Engineer: The target is a bacterial Zn-ribbon domain-containing OB-fold protein: MSLIERYQKTTDIGYWEGQIPMSYIYTAGRAGEKFFRELINGKIFGSKCDACKTIYVPAKIFCEKCFARLEDKYLDVGTKGKVYTFTQCYETYEGIRKEKPSVVAVIKIDGTQGFLVHWLGEIDFEKVSIGMPVEAVFKPKKDREGSILDIKYFKPVK

The starting design is a 64-residue minibinder: HYERIYPNKDLDGNDVYLVLVFFPDDRFRRRDDDGRSYLVVAQLYDENGNLIAFSYFFAFDDDH

Computed backbone of the complex, before any changes:
């Protein structure tokens, strides 16, 4: 049963118990390793299928549409994107209501079919909009560890 | 862990649902950091319930 079907069949919003596979990003093989390693360099890498022209972000070793191997098709896709959708999260993970929300956005990376999800920063939370251009802000290189947290947040582009 | 479901529109004006699942996760807590860390699993669903994107990221709870 899909999550949307569960959402539509219950009046309770946002609470259920389950296990979500946590290893997907960490077990994506050389493509995943390339993606995380390049975050240390302040770069976002994807992979391009030459057959269908799909550019995956994060990088993948295999095109899901054409089944082509993408092992040598990695590319720097830049750090800019647009807010594809977003939410204002007023609650901590413990359920405590905050006075100012954290904004979580799905970022469509410019020129690709790929998405990253991350916090927004350096924002006025009331002015965040769908389609707003944003760019990644990285930690100082000395603090990077090869994880998605090497990106501090995405911020608006002027 | 906690899950929150956030309805919104996507860039094309279609209905989408952003699901955030928060897991406490001390694996990324630094030794000199008294803040709480957690893993966030994000899933984006379309109006028909198809998963169209997902990601993982980690966050620190700085509001305490």
């Amino acid at each position: 049963m899909s999550l949307i079907e569960r959402y539509q069949k219950t009046t309770d919003i946002g609470y259920w118990e389950g296990q979500i596979p946590m290893s997907y990003i960490y077990t994506a093989g050389r493509a995943g390793e390339k993606f995380f390693r390049e975050l240390i360099n302040g770069k976002i890498f994807g992979s391009k299928c030459d057959a269908c022209k799909t550019i995956y972000v994060p990088a993948k070793i295999f095109c899901e549409k054409c089944f082509a191997r993408l092992e040598d098709k990695y590319l720097d896709v830049g750090t800019k994107g647009k807010v594809y959708t977003f939410t204002q999260c007023y609650e901590t993970y413990e359920g405590i209501r905050k006075e100012k929300p954290s904004v979580v956005a799905v970022i469509k990376i410019d020129g690709t079919q790929g998405f990253l999800v991350h916090w927004l920063g350096e924002i006025d939370f009331e002015k965040v909009s769908i389609g707003m251009p944003v760019e990644a802000v990285f930690k100082p290189k000395k603090d990077r560890e090869g994880s998605i947290l090497d990106i501090k947040y995405f911020k608006p582009v002027k | 862990h906690y899950e929150r479901i956030y309805p919104n529109k996507d860039l094309d004006g279609n209905d989408v649902y952003l699901v955030l699942v928060f897991f406490p996760d001390d694996r990324f807590r630094r030794r000199d950091d008294d803040g709480r860390s957690y893993l966030v699993v994000a899933q984006l669903y379309d109006e028909n319930g198809n998963l169209i994107a997902f990601s993982y990221f980690f966050a620190f709870d700085d509001d305490h």

Where does it sit?

Analyst: Its four strands cover a target sheet that includes Y84 to C89 and V117 to W119, and reach the Y93 loop and the helix bearing L3 and Y7. The structures and every effect on binding come from computation, not experiment. Each variant is compared with the best design so far, the reference.

Engineer: Is binding lost with N to M at binder position 8 and F to V at 58?

Analyst: Yes, predicted binding declines. In the binder's first strand, N8 hydrogen-bonds to the target's F86 backbone, which methionine's side chain is ill-suited to do. In the fourth, F58 rests against target L149. The variant has no reliable pose, so neither swap can be singled out.

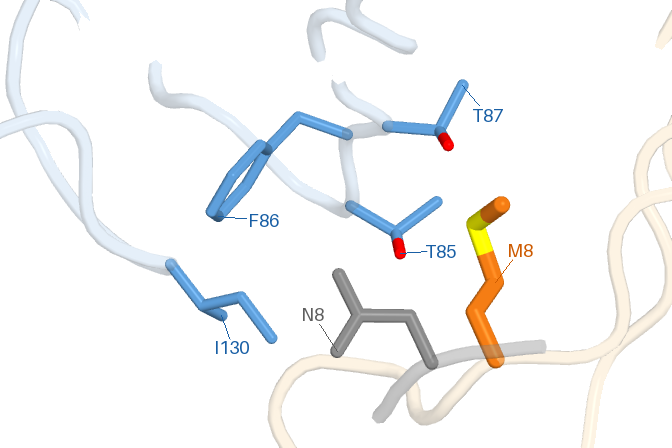
N to M at 8 near target T85, F86 and T87, with the old side chain gray, the new orange and the target blue. In every panel, a dashed line is a polar contact in that particular model; the text goes by what most predictions agree on, which may be fewer bonds.

Engineer: Summarise the consequence of R to G at 4 with E to Q at 47.

Analyst: Reduced binding is predicted, and the pose is uncertain. Glycine removes the salt bridge from binder R4 to target E91 and may loosen the first strand. Loop residue E47 has no steady partner, making position 4 the likelier cause.

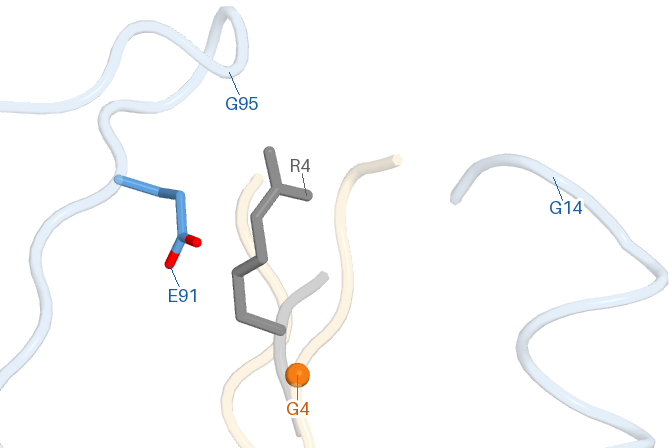
R to G at 4, with target G14, E91 and G95.

Engineer: Should E to D at 3 with K to A at 9 be considered a gain-of-binding variant?

Analyst: No, it loses heavily in the prediction, with no dependable pose. Binder E3 hydrogen-bonds to target W16, and the shorter aspartate may not reach. K9 bonds to target T85 through its backbone, which alanine could still do.

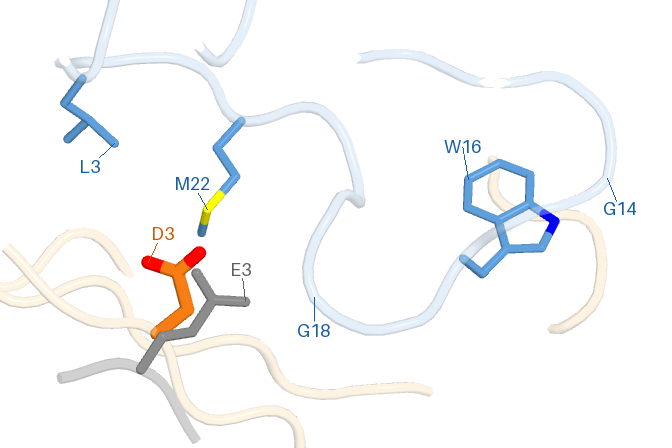
E to D at 3, with target G14 and W16.

Engineer: Thinking about L to M at 11. Worth it?

Analyst: Not for binding; no change is expected. Methionine keeps this binder loop's backbone hydrogen bond with target Y84 and its nonpolar contact with Y84 and I130. It also reaches target K82, V83 and G131, without evident benefit. Leucine stays.

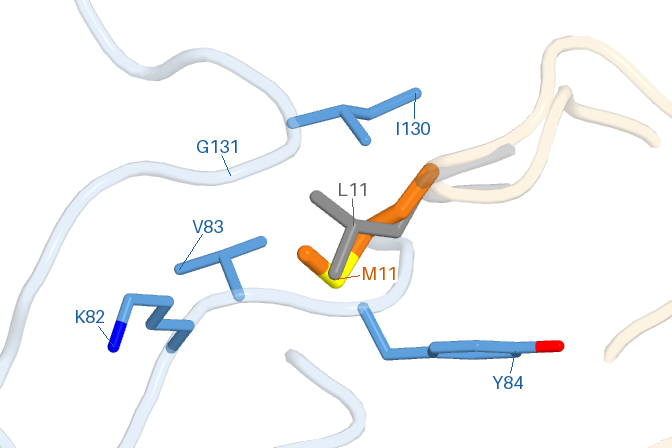
L to M at 11, with target V83, Y84 and I130.

Engineer: Before I put L to N at 20 on the order sheet, does it hurt binding?

Analyst: Yes, predicted binding suffers, and the binder cannot be placed with confidence. Its L20, in the second strand, lies against target V104. A polar amide probably pays for shedding water beside that nonpolar residue.

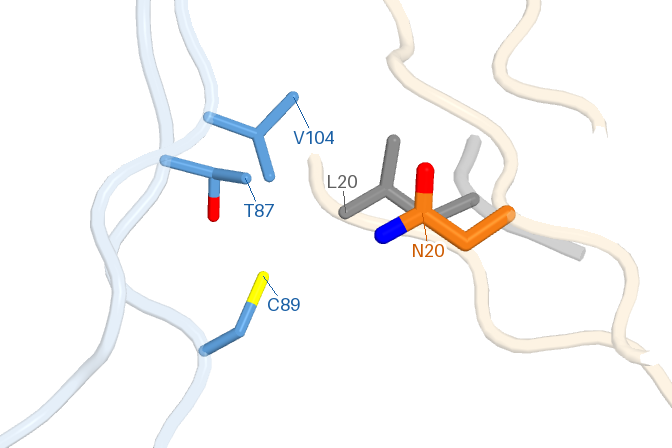
L to N at 20, with target T87, C89 and V104.

Engineer: Does the variant with R to K at 36, D to G at 46 and F to L at 60 outperform the reference?

Analyst: No, they perform alike in the model, though the pose shifts. The binder loses R36's salt bridge to target E94 and F60's faint touch on L149, and none of the new residues finds a steady partner. Those contacts look dispensable. The starting design remains the reference.

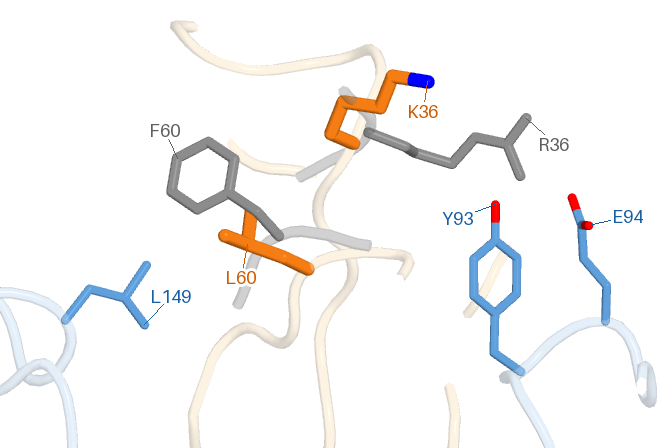
R to K at 36 and F to L at 60, with target E94 and L149.

Engineer: Is binding lost with F to L at 57?

Analyst: No, a gain is predicted. In the binder's fourth strand, phenylalanine contacts target V117, W119 and I148, whereas leucine sits against H118 and W119. The pose shifts, and binder Y6 gains a hydrogen bond to target E91. The smaller side chain may let the sheets settle together better. This becomes the reference.

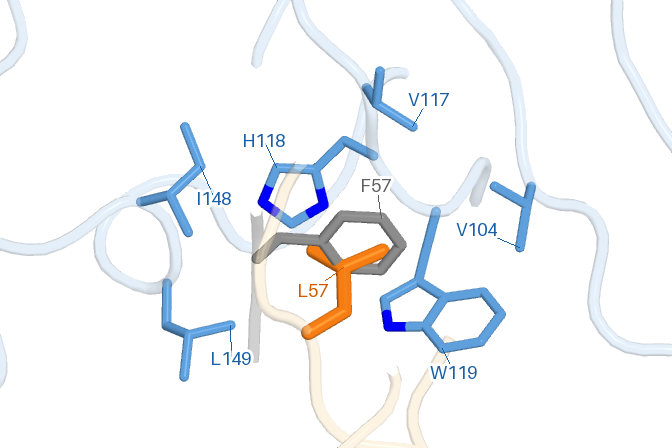
F to L at 57, with target V117, H118, W119 and I148.

Engineer: Summarise the consequence of Y to Q at 6.

Analyst: Greatly reduced binding is predicted, with no trustworthy pose. Binder Y6 covers target T87 and C89 while hydrogen-bonding to E91. Glutamine can form hydrogen bonds too, so the broad ring is probably what is missed.

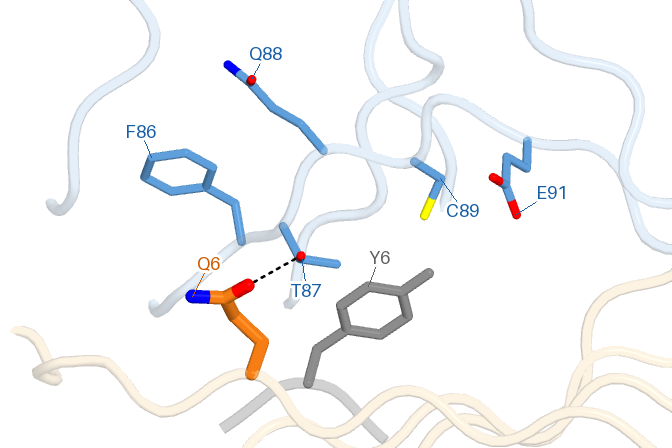
Y to Q at 6, with target T87, C89 and E91.

Engineer: Should Y to R at 2 with L to E at 11 count as gaining binding?

Analyst: No, the computed loss is large. Binder position 2 trades contact with target I13 for a hydrogen bond to the Y93 backbone. Binder E11 forms a salt bridge with target K108 but gives up I130 and the backbone bond with Y84, plausibly a poor exchange.

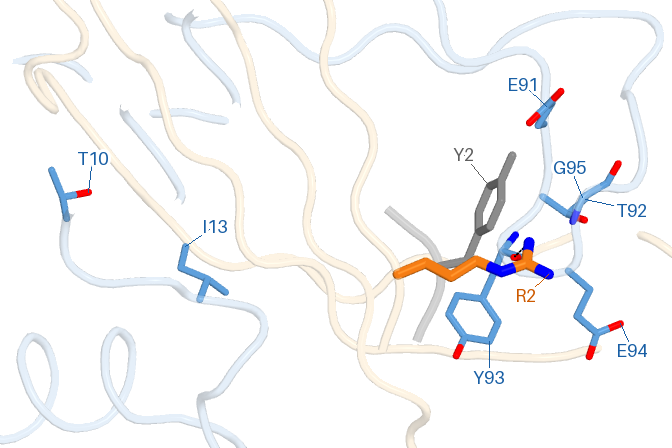
Y to R at 2, with target I13 and Y93.

Engineer: Thinking about R to D at 4. Worth it?

Analyst: Probably not; binding is predicted to fall steeply. The binder's salt bridge with target E91 gives way to neighbouring negative charges, and the pose shifts. Repulsion is a likely contributor, though the earlier glycine variant suggests that losing arginine costs something too.

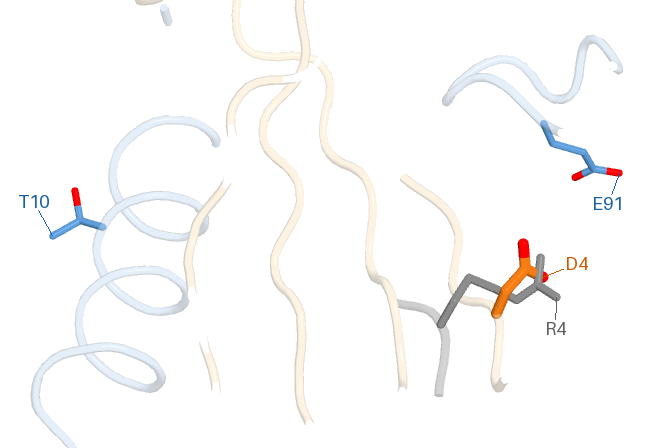
R to D at 4, with target T10 and E91.

Engineer: Before I order E to Q at 3 with D to M at 46, does that hurt binding?

Analyst: Yes, badly in the prediction, and no clear pose emerges. In this reference, binder E3 forms a salt bridge with target R6, which neutral glutamine cannot. Binder D46 only grazes target L3. Both variants replacing E3 fare poorly, though each carries another swap.

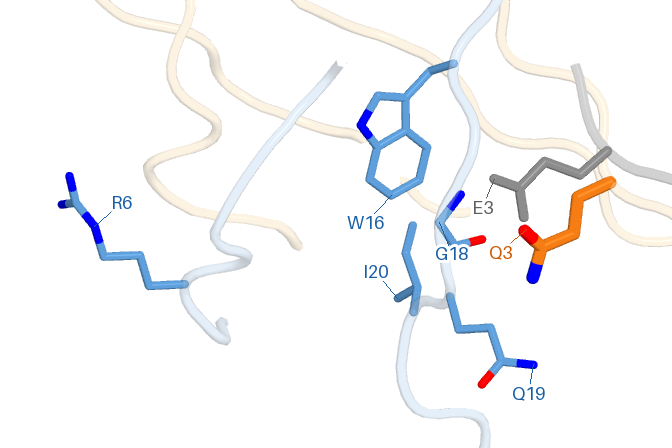
E to Q at 3, with target R6 and W16.

Engineer: Does I to L at 5, L to V at 11 and Q to F at 43 outperform the reference?

Analyst: No, it is predicted to underperform by far. Binder L5 keeps target Y7 but loses R6 and T10, while F43 leans on target P21. Binder V11 still meets target Y84 and I130, but without the backbone bond. With the pose shifting too, the cause is hard to assign.

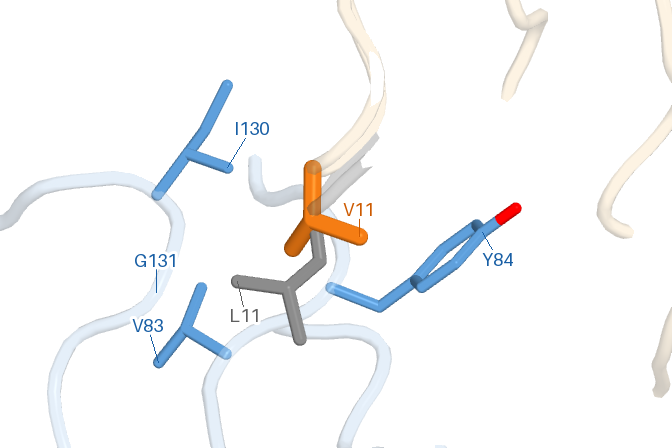
L to V at 11, with target Y84 and I130.

Engineer: Is binding lost with Y to R at 2, I to L at 52 and F to V at 58?

Analyst: No, the model shows a gain, and all three carry forward. As the pose shifts, binder position 2 leaves target I13 and hydrogen-bonds to the backbone of Y93 and E94; binder R4 also bonds to that loop. Position 52 still just brushes target F115, and V58 keeps L149 and a backbone bond to W119. Gripping the loop may explain the gain, though no swap is isolated. The result also points suspicion at N to M and L to E, the earlier companions of V58 and R2.

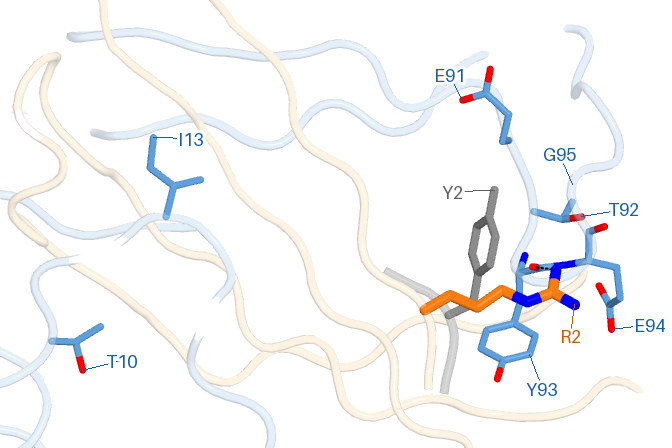
Y to R at 2, with target I13, Y93 and E94.

Engineer: Summarise the consequence of N to V at 8, F to W at 22 and R to P at 36.

Analyst: Reduced binding is expected. Binder V8 touches target T85 but cannot keep asparagine's bond to the F86 backbone, and binder R4 lets go of the loop backbone. Either ring at 22 meets target Y93, and neither residue at 36 has a steady partner. As with methionine, the missing amide at 8 is a plausible cause.

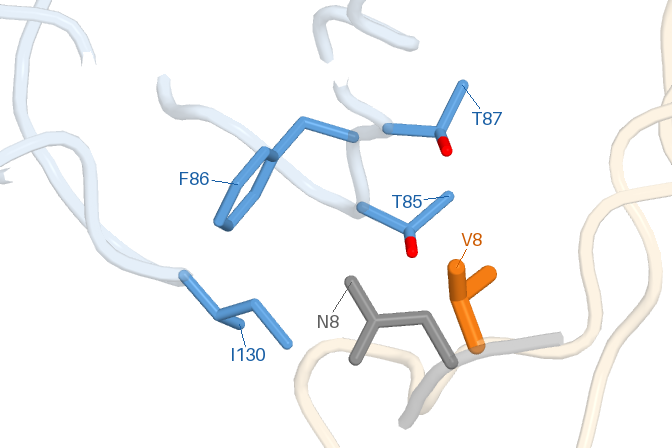
N to V at 8, with target T85 and F86.

Engineer: Should R to W at 2 with G to Q at 49 be considered a gain?

Analyst: No, predicted binding drops sharply. Binder W2 lies against target Y93, but the pose shifts and the loop hydrogen bonds from positions 2 and 4 disappear. Binder loop residue Q49 newly touches target S2 and L3. Bulk apparently cannot replace those bonds.

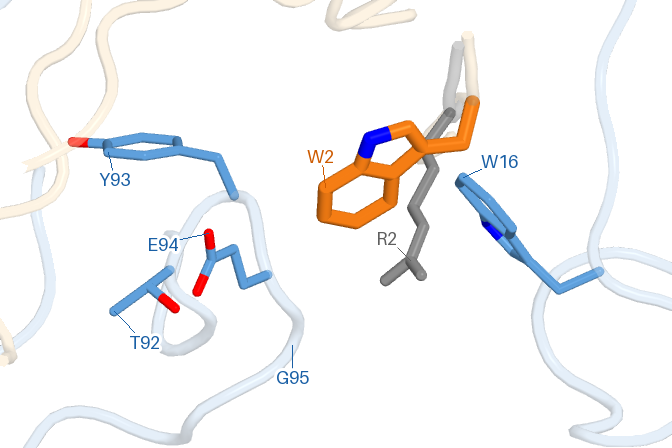
R to W at 2, with the old binder laid onto the new pose, near target Y93 and E94.

Engineer: Thinking about A to S at 42, F to L at 54 and A to S at 59. Worth it?

Analyst: Probably not; a large fall is predicted. Binder S42 presses on target V117, L54 turns from grazing V117 to touching I25, and S59 stays against W119. The pose shifts, and binder S55 loses its bond to the target's V117 backbone. Hydroxyls may suit this nonpolar surface poorly, but the swaps cannot be separated.

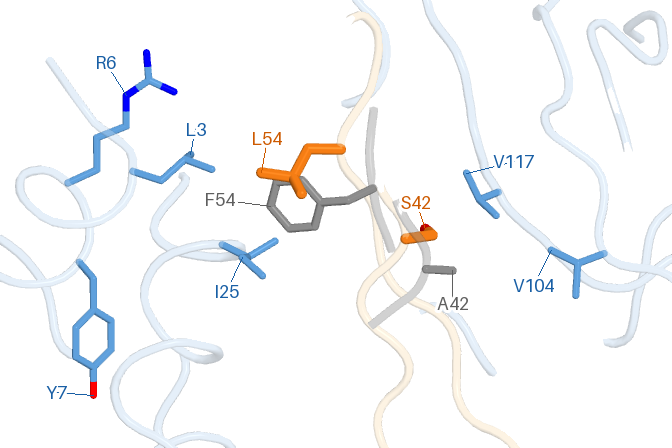
F to L at 54 and A to S at 42, with target I25 and V117.

Engineer: Before I order F to W at 22 with A to E at 59, does that hurt binding?

Analyst: No, it is predicted to help, and both join the reference. Binder W22 keeps contact with target Y93. Binder E59 retains alanine's contact with target W119 while adding a salt bridge to K98 and a hydrogen bond to S102. That may outweigh the loop bonds lost from binder R2 to E94 and R4 to Y93, though tryptophan could contribute too.

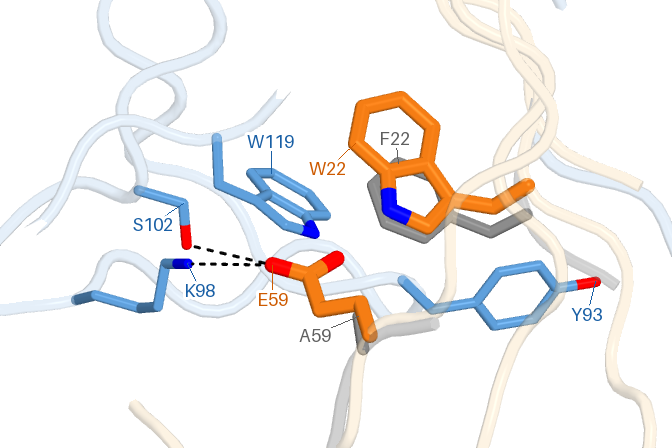
A to E at 59 and F to W at 22, with target Y93, K98, S102 and W119.

Engineer: Does L to E at 11 with Y to E at 56 outperform the reference?

Analyst: No, it falls far short in the prediction. Binder E11 again trades target I130 and the Y84 backbone bond for K108. Binder Y56 hydrogen-bonds to the target's P21 backbone, while glutamate only skims Y26, I148 and L149. Either loss could matter.

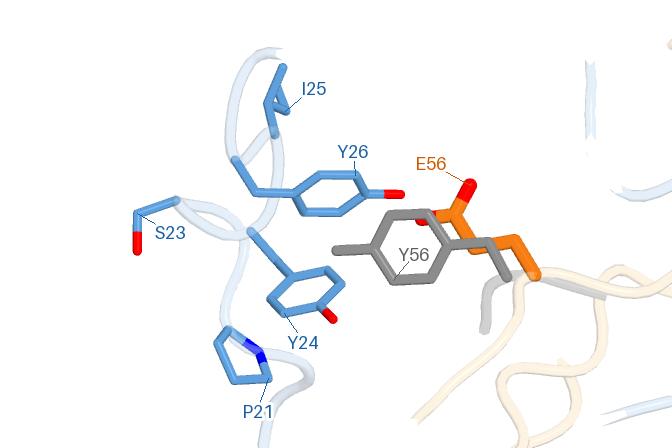
Y to E at 56, with target P21 and Y26.

Engineer: Is binding lost with L to E at 11, D to E at 26 and Q to R at 43?

Analyst: Yes, computed binding declines steeply, and the pose shifts. Binder position 26 remains without a steady partner, and R43 makes only slight contact with target I13. E11 makes the same trade as before. Every variant carrying it does much worse, which implicates it, although it never appears alone.

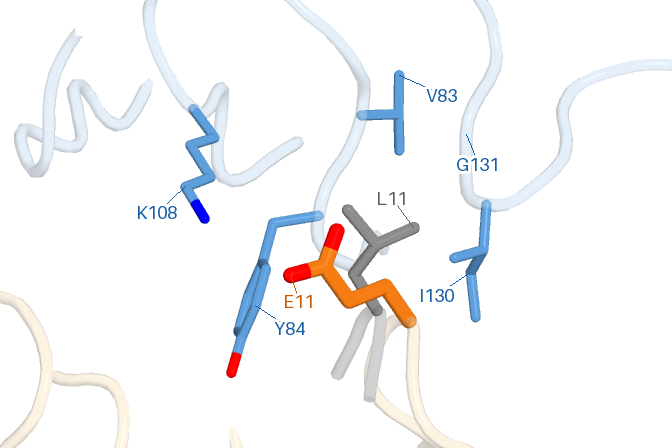
L to E at 11, with target Y84, K108 and I130.

Engineer: Which design comes out best?

Analyst: The one with R2, W22, L52, L57, V58 and E59. It is predicted to bind far better than the start, with a confidently modelled interface: HRERIYPNKDLDGNDVYLVLVWFPDDRFRRRDDDGRSYLVVAQLYDENGNLLAFSYLVEFDDDH

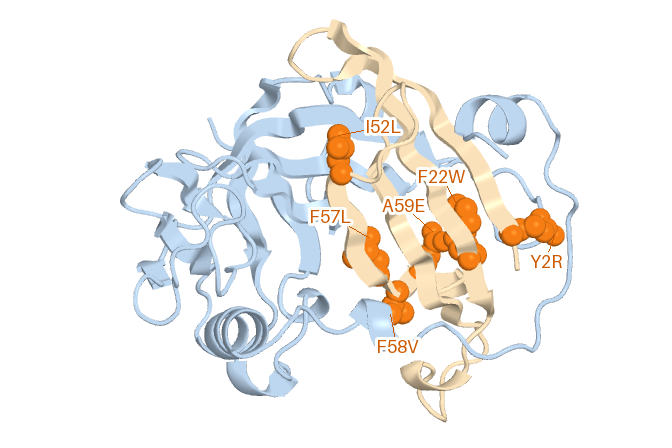
The final complex, target pale blue and binder pale orange, with side chains that differ from the start as orange spheres.

Engineer: So what does this target want from a binder?

Analyst: The predictions favor nonpolar contact across its sheet, with hydrogen bonds and charges around it. Single swaps support binder tyrosine at 6 over target T87 and C89, leucine at 20 against V104, leucine at 57 beside W119, and arginine at 4 near E91 and T92. Position 11 takes leucine or methionine against target Y84 and I130, with its backbone bond intact.

Combined swaps suggest, less firmly, binder arginine at 2 for the target's Y93 loop, glutamate at 3 for R6, asparagine at 8 for the F86 backbone, and glutamate at 59 for K98 and S102. The predictions argue against an acid at 4 or 11, an amide at 6 or 20, and trading backbone hydrogen bonds for extra bulk or a new salt bridge.